# Substitutions in a minibinder against a DUF6171 family protein

The binder covers a mixed surface of helices and loops on a DUF6171 family protein from Eubacteriales. Aromatic and aliphatic side chains share this surface with a cysteine-containing loop, an acidic stretch near the N-terminus and several basic residues later in the chain.

Target sequence: MKYICKRCMVFQEDEAELLPKIQSYIDTLDNSIKVHETIYQERLQHCENCSDLINGICKHCGCFVLVRAIKRKLHCPHPKLPKW

Starting binder, 94 residues: DEELAEEFIEAIFDFILIMFLFFQNAKDPAKAKKLLKKFKEIVNSLFDNLENAAKNLSEEELRDFLEDLKYLKKSFKPEYKKLLKKFKKKEKKQ

Predicted starting complex, target first:
């Protein structure tokens, strides 16, 4: 998986070890609950540009955005101005 | 909102599982111990934020949400302690 959101990683120094774990998890999910890769990357790009993202976690839901952004049923948790 | 609360809990559970898998395979015990303590702080702050957000739920929604949150807290603490003990032990053997 190529992702373009450096701020989305909880432990940025350990990306090489953590990213494969995240990808393996995403690969186990049923395709029916996942968004297409293009949409996933667009959602992550919005999160990278968002001031409410802290250590890969959005303050509005307390969710790790790398996991939240892949799920079709979920949307940006911002209460008034959702980015995606 | 009931749908939002359920999806928060699911997303948090997934996050915690992914992080525990990361720590299970950590190669440097001293670094892993430091990061694990930081991870615990993040999780505790998350639990506090969720309890505060729950104040806007109906009585029935609140009951179900707090039970799920209690289960997550109850499950998290023993697994955290196991990993912390594991890394402390490995650190001393060096």
């Amino acid at each position: 998986m190529k992702y373009i959101c450096k701020r989305c990683m909880v432990f940025q120094e350990d990306e090489a070890e953590l990213l494969p774990k995240i990808q393996s998890y995403i690969d186990t999910l049923d395709n029916s609950i996942k968004v297409h890769e293009t949409i996933y990357q667009e959602r992550l790009q919005h999160c990278e540009n968002c001031s409410d993202l802290i250590n890969g976690i959005c303050k509005h839901c307390g969710c790790f955005v790398l996991v939240r952004a892949i799920k079709r049923k979920l949307h940006c948790p911002h209460p008034k101005l959702p980015k995606w | 909102d009931e749908e939002l609360a359920e999806e928060f809990i699911e997303a948090i559970f997934d996050f915690i599982l992914i992080m525990f898998l990361f720590f299970q395979n950590a190669k440097d015990p001293a670094k892993a111990k430091k990061l694990l303590k930081k991870f615990k702080e993040i999780v505790n702050s998350l639990f506090d934020n969720l309890e505060n957000a729950a104040k806007n739920l109906s009585e029935e929604e609140l009951r179900d949400f707090l039970e799920d949150l209690k289960y997550l807290k109850k499950s998290f603490k023993p697994e955290y302690k196991k990993l912390l003990k594991k890394f402390k032990k490995k650190e001393k053997k060096q």

All structures and outcomes here are computed rather than measured, with the effect of each substitution inferred from a predicted complex.

At the start, the binder's first helix makes most of the contacts. Binder Asp14 hydrogen-bonds to target Tyr25 and forms a salt bridge with target Lys71, while binder Phe15 rests against target Val10, Ile57 and Phe64. The second helix contributes Lys31, Leu35, Ile42 and Leu46. Each trial is compared with the parent, meaning the best design up to that point.

Trial 1. Leu35Phe underperforms the parent in silico. The leucine, on the second helix, lies against target Phe11. A second aromatic ring might seem a natural partner there, but the variant cannot be placed reliably on the target, so its contacts offer no explanation. The starting design remains the parent.

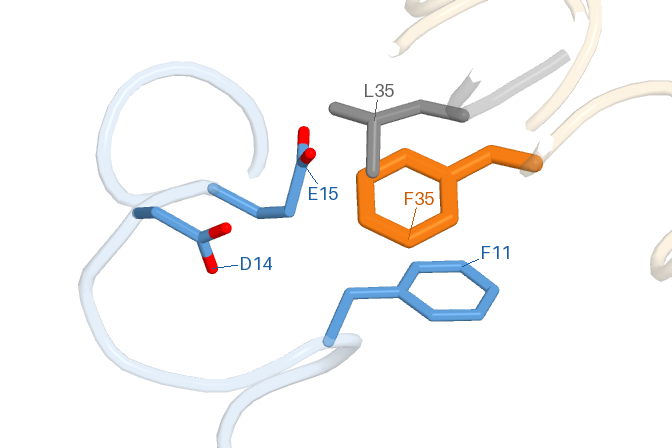
Leu35Phe is shown with the old side chain in gray, the new one in orange, and target Phe11, Asp14 and Glu15 in blue. Only one of the repeated predictions is pictured each time, with dashes for its possible hydrogen bonds; only those that persist from model to model count as bonds in the text.

Trial 2. Glu3Asp/Glu10Leu/Leu21Met comes out level with the parent in the prediction and is not kept. These first-helix positions only graze target Lys73, Lys71 and Lys21, respectively, and none of the new side chains engages more closely. The salt bridge from binder Glu7 to target Lys73 disappears without an evident net cost.

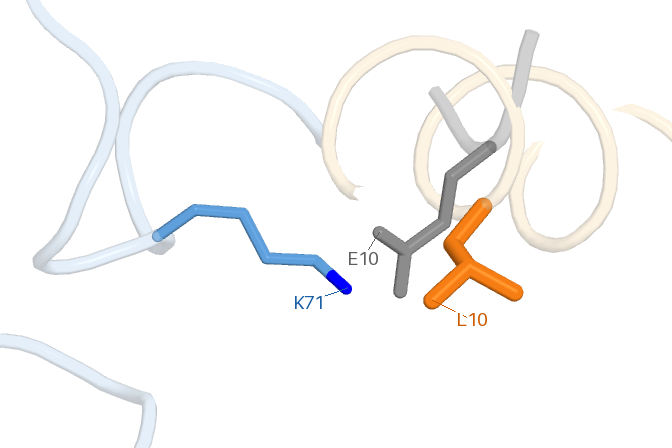
Glu10Leu is shown beside target Lys71.

Trial 3. With Leu4Ile/Leu46Tyr, predicted affinity is essentially unchanged. Binder position 4 gives up a marginal contact with target Arg68, and binder Glu7 again loses its salt bridge. On the second helix, Tyr46 spreads over target Cys61, Gly62 and Cys63, where leucine reaches only the glycine. Covering more of this loop brings no net gain in this combination, and the parent stands.

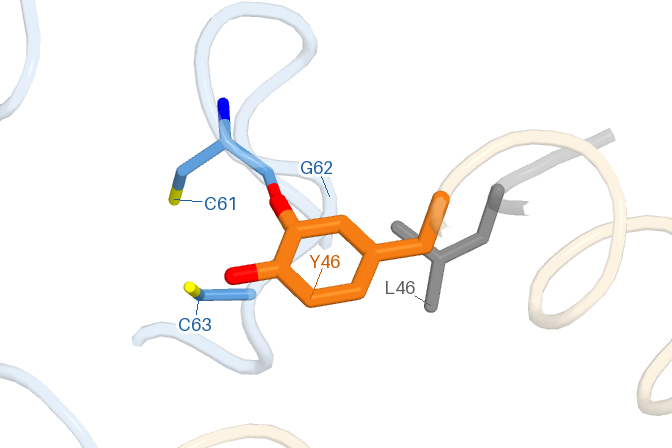
Leu46Tyr is shown with target Cys61, Gly62 and Cys63.

Trial 4. Leu35Lys outperforms the parent in silico and is carried forward. Lysine keeps the contact with target Phe11 and adds salt bridges to target Glu13 and Asp14. Its hydrocarbon stem and charged tip probably suit this acidic stretch better than either leucine or phenylalanine. Other contacts adjust: binder Leu21 and Phe22 settle against target Lys21, while binder Glu7 and Lys31 lose their salt bridges.

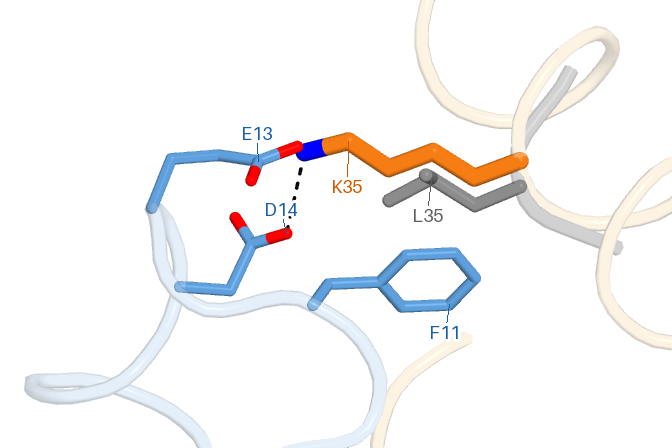
Leu35Lys is shown with target Phe11, Glu13 and Asp14.

Trial 5. Predicted affinity falls with Asp14Tyr, which is discarded. The new ring, in the middle of the first helix, still touches target Tyr25, but the hydrogen bond to that residue and the salt bridge to target Lys71 are gone. Aromatic contact appears to be a poor exchange for the two polar interactions of the carboxylate.

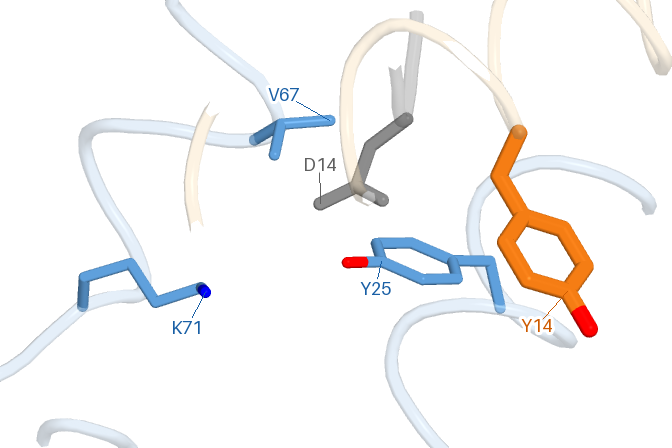
Asp14Tyr is shown with target Tyr25, Val67 and Lys71.

Trial 6. Ala11Asp/Leu46Arg comes out ahead in the prediction and becomes the parent. Binder Ala11 has no stable partner, whereas Asp11 lies against target Cys61 and Cys63 and pairs with target Arg68. Binder Arg46 gives up the leucine's contact with target Ile57 but hydrogen-bonds to the backbone of target Gly62. The binder also shifts, bringing its Glu10, Leu17 and Ile18 against target Lys71, Tyr25 and Phe64, respectively. Either new polar interaction could contribute, and their effects cannot be separated.

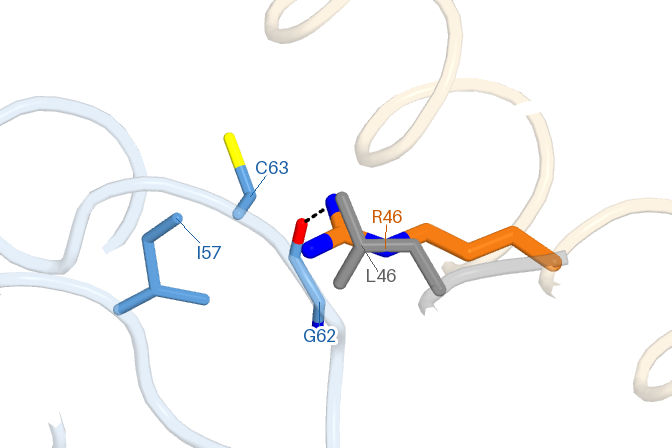
Leu46Arg is shown with target Ile57, Gly62 and Cys63.

Trial 7. Phe8Tyr/Phe22Ile comes out far behind in the prediction and is dropped. Binder Phe8 leans on target Cys61, a contact that the more polar tyrosine does not hold. Further along the first helix, Ile22 retains target Leu18 and exchanges target Glu17 for Glu15. The penalty may reflect the lost cysteine contact, the missing ring at binder position 22, or both.

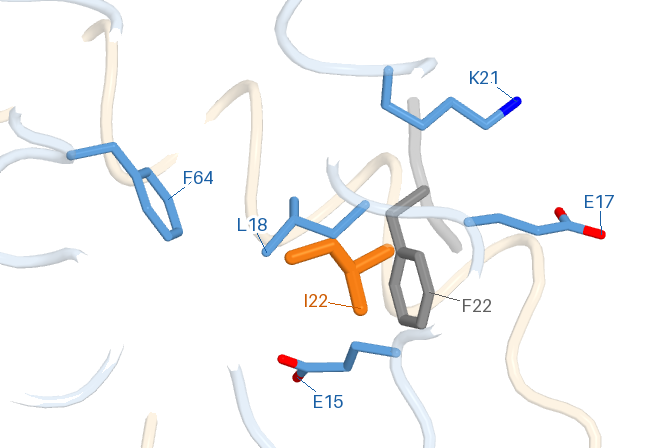
Phe22Ile is shown with target Glu15, Glu17, Leu18, Lys21 and Phe64.

Trial 8. For Ile18Glu/Phe22Asp, predicted affinity falls steeply, and the parent is retained. Binder Ile18 ordinarily sits among target Lys21, Ile22, Tyr25 and Phe64, with binder Phe22 against target Glu17 and Leu18. No dependable binding geometry emerges for the variant. A plausible cause is the cost of stripping water from two carboxylates on a largely hydrophobic patch with acidic neighbours.

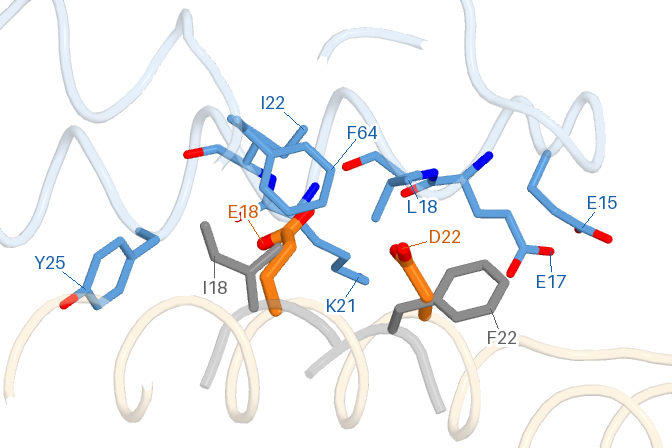
Ile18Glu/Phe22Asp is laid onto the parent's pose, with target residues including Leu18, Ile22, Tyr25 and Phe64.

Trial 9. Phe13Leu performs on a par with the parent in silico and is not adopted. The phenylalanine only brushes target Tyr25, and leucine makes no persistent contact, consistent with a position at the margin of the interface. Binder Phe15 picks up target Ile57 without apparent benefit.

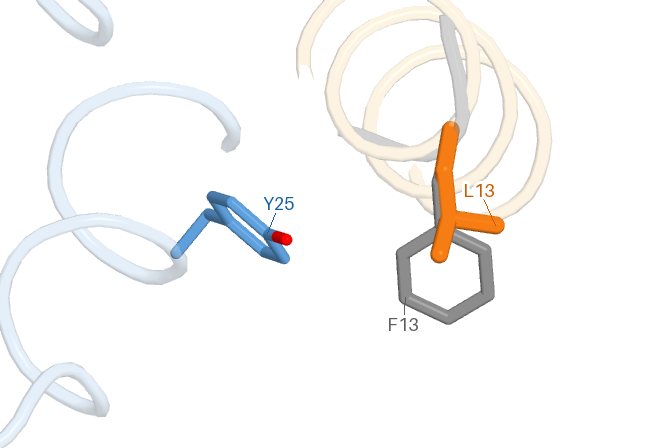
Phe13Leu is shown with target Tyr25.

Trial 10. Phe8Thr/Asp14Met/Leu21Glu underperforms in silico and is set aside. Binder Thr8 loses target Cys61, and Met14 touches target Tyr25 without either of the aspartate's polar interactions. Binder Glu21 does gain a salt bridge to target Lys21. In the altered pose, binder Asp11 takes over the bonds to target Tyr25 and Lys71, while binder Glu7 lets go of target Arg68 and Leu74. The new pairings apparently fail to offset the losses.

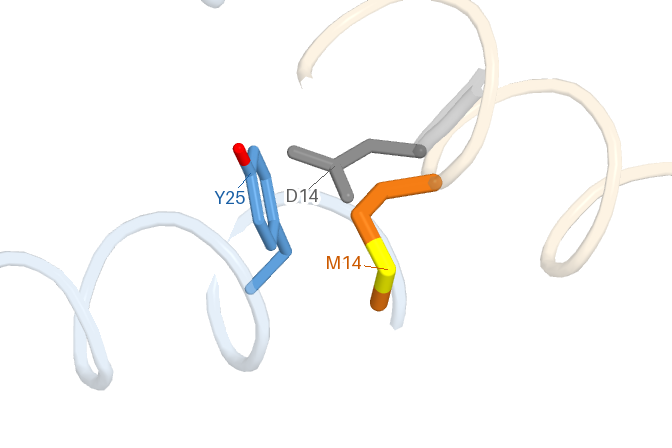
Asp14Met is shown with target Tyr25, with the old binder laid onto the new pose.

Trial 11. Phe15Tyr/Met19Leu/Arg46Tyr leaves the design far behind in the prediction, so the parent is unchanged. The binder moves, and its Tyr15, Leu19, Phe23 and Lys35 gain contacts with target Val10 or Phe11. Binder Tyr46 preserves the backbone hydrogen bond to target Gly62. However, binder Glu10, Asp11 and Leu17 come away from target Lys71, Cys61 and Tyr25. This displacement may explain the penalty, but it cannot be assigned to one substitution.

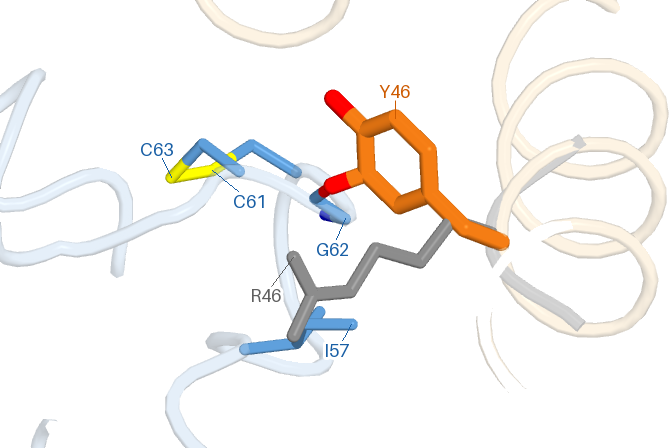
Arg46Tyr is shown with target Ile57, Cys61, Gly62 and Cys63, with the old binder laid onto the new pose.

Trial 12. Predicted affinity rises with Phe15Tyr/Leu17Met/Phe22Tyr, and all three substitutions pass to the new parent. Binder Tyr15 reaches target Ile57 as well as Phe64, Met17 stays on target Tyr25, and Tyr22 keeps target Leu18 but not Glu17. Binder Lys35 loses its salt bridge to target Glu13. These modest changes do not clearly explain the gain, although they show that Tyr15, also present in trial 11, is acceptable in this setting.

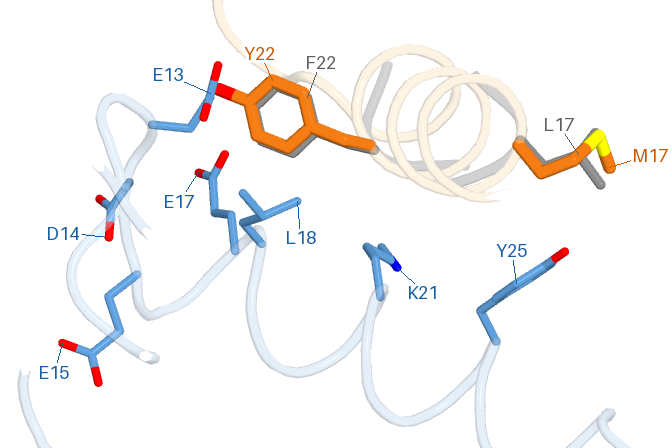
Phe22Tyr and Leu17Met are shown with target residues including Glu17, Leu18, Lys21 and Tyr25.

Trial 13. Ile18Val/Tyr22Trp outperforms the parent in silico and replaces it. Valine, though smaller, maintains the contacts with target Ile22, Tyr25 and Phe64. Tryptophan extends from target Leu18 to Glu15 and Lys21 and hydrogen-bonds to the backbone of target Ala16. Binder Lys35 and Arg46 also gain hydrogen bonds, to target Gln12 and the Cys61 backbone. The indole, a broad ring with its own donor, is a likely contributor, but it is not tested alone.

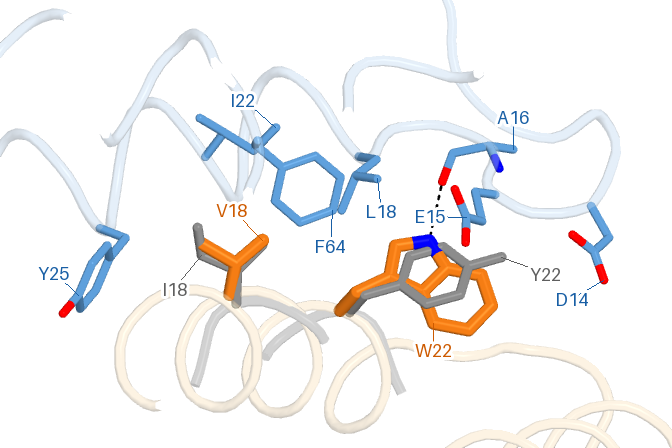
Ile18Val/Tyr22Trp is shown with target residues including Glu15, Ala16, Leu18, Ile22, Tyr25 and Phe64.

Trial 14. Phe13Tyr/Lys35Phe comes out behind in the prediction and is not retained. Binder position 13 stays at the fringe of target Tyr25. Binder Phe35 touches only target Glu13, forfeiting the lysine's hydrogen bond to target Gln12 and its salt bridges to target Asp14 and Glu15. Together with trials 1 and 4, this suggests that the acidic loop prefers a positive partner to a ring.

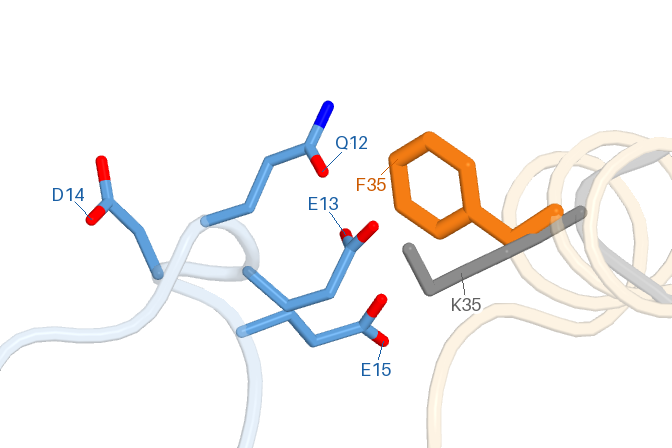
Lys35Phe is shown with target Gln12, Glu13, Asp14 and Glu15.

Trial 15. Asp14Phe underperforms by a wide margin in silico, and the aspartate stays. The variant's placement is too uncertain for its contacts to be read. Phenylalanine can supply neither the hydrogen bond to target Tyr25 nor the charge that pairs with target Lys71, so the result supports the interpretation of trial 5.

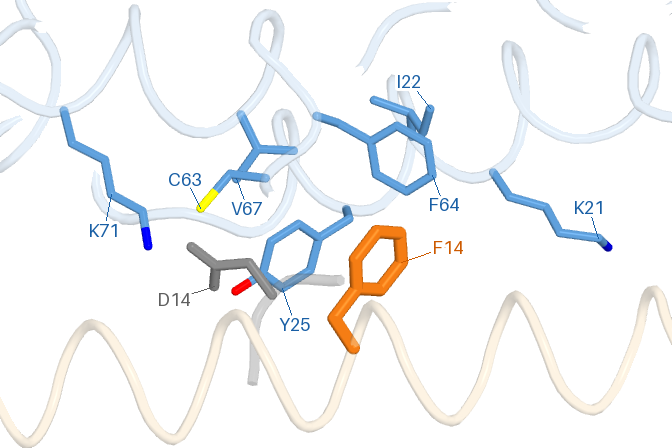
Asp14Phe is shown with target residues including Tyr25, Phe64, Val67 and Lys71.

Trial 16. Leu21Ala/Glu61Asp leaves predicted affinity about where it is, and the parent is kept. Binder Leu21 lies across target Lys21 and Tyr25, whereas alanine scarcely reaches the lysine. Binder position 61, on the third helix, has no lasting contact in either form. The leucine's packing appears dispensable.

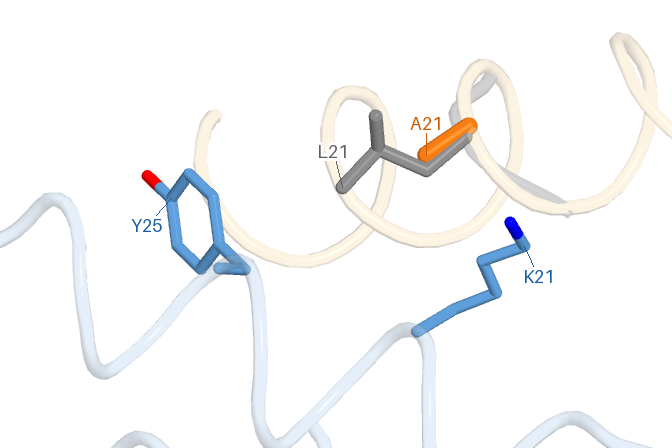
Leu21Ala is shown with target Lys21 and Tyr25.

Trial 17. With Asp14Glu/Trp22His/Lys35Phe, predicted affinity falls sharply, and none of the three is kept. Binder Glu14 preserves the bonds to target Tyr25 and Lys71 but loses target Val67. Binder His22 hydrogen-bonds to target Glu15 while giving up target Lys21 and the Ala16 backbone. Binder Phe35 again removes the salt bridges to the acidic loop. Since the fall exceeds that in trial 14, one or both of the first two substitutions probably add to the penalty.

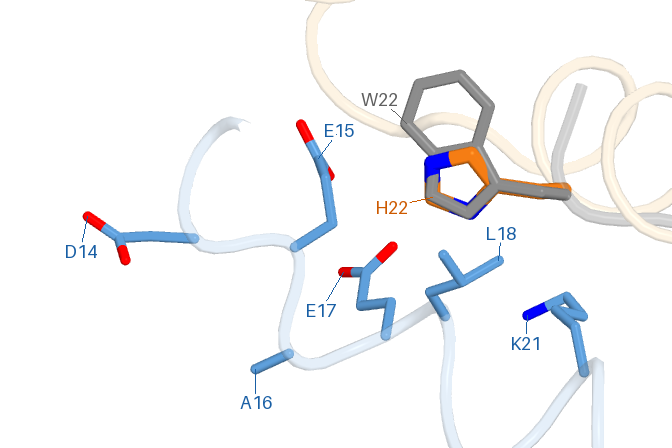
Trp22His is shown with target residues including Glu15, Ala16, Leu18 and Lys21.

Trial 18. Leu83Met roughly ties with the parent in the prediction and is not taken up. Neither side chain engages the target from this third-helix position, which fits a neutral result for an exchange of similar hydrophobic residues.

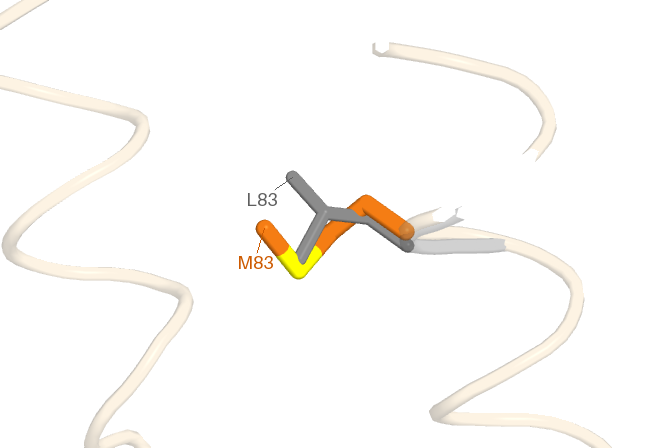
Leu83Met is shown with no target residue close enough to be drawn.

Trial 19. Leu21Ala alone performs much like the parent in silico, so leucine remains. As in trial 16, alanine loses target Tyr25 and only skims target Lys21, while binder Met19 here gains a contact with target Leu18. The isolated substitution indicates that binder position 21 does not need a large side chain.

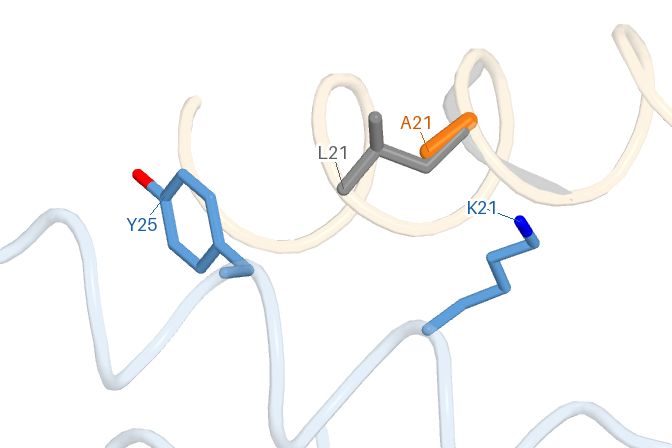
Leu21Ala is shown beside target Lys21 and Tyr25.

The best design overall is the one from trial 13, which comes out far ahead of the start in the prediction and has a confidently modelled interface. It carries Ala11Asp/Phe15Tyr/Leu17Met/Ile18Val/Phe22Trp/Leu35Lys/Leu46Arg.

Final sequence: DEELAEEFIEDIFDYIMVMFLWFQNAKDPAKAKKKLKKFKEIVNSRFDNLENAAKNLSEEELRDFLEDLKYLKKSFKPEYKKLLKKFKKKEKKQ

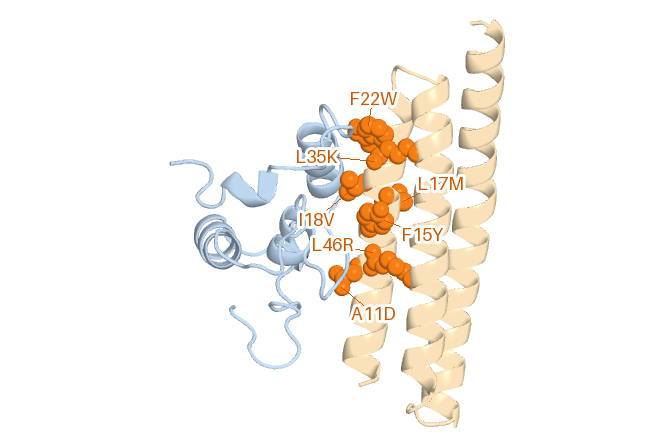
The whole final complex is shown with the target in pale blue, the binder in pale orange, and side chains that differ from the start as orange spheres.

Against this target, the predictions favor a first helix with an acidic section followed by a hydrophobic one. Binder Glu7, Glu10, Asp11 and Asp14 face the basic patch of target Arg68, Lys71 and Lys73. Of these, Asp14 has the most direct support, and it also hydrogen-bonds to target Tyr25. Binder Phe8 covers target Cys61, while Tyr15, Met17, Val18 and Met19 cover target Ile22, Tyr25, Ile57 and Phe64. At binder position 22, the favored designs carry a large aromatic residue, with tryptophan also reaching the target backbone.

On the second helix, the predictions favor lysine at position 35, opposite the acidic loop. Arginine at position 46 bonds to the backbone of the cysteine-containing loop, although its benefit is seen only together with Asp11. Binder positions 13, 21, 61 and 83 appear to leave room for variation. The predictions argue against aromatic replacements for binder Asp14, phenylalanine at position 35, and carboxylates placed together at positions 18 and 22.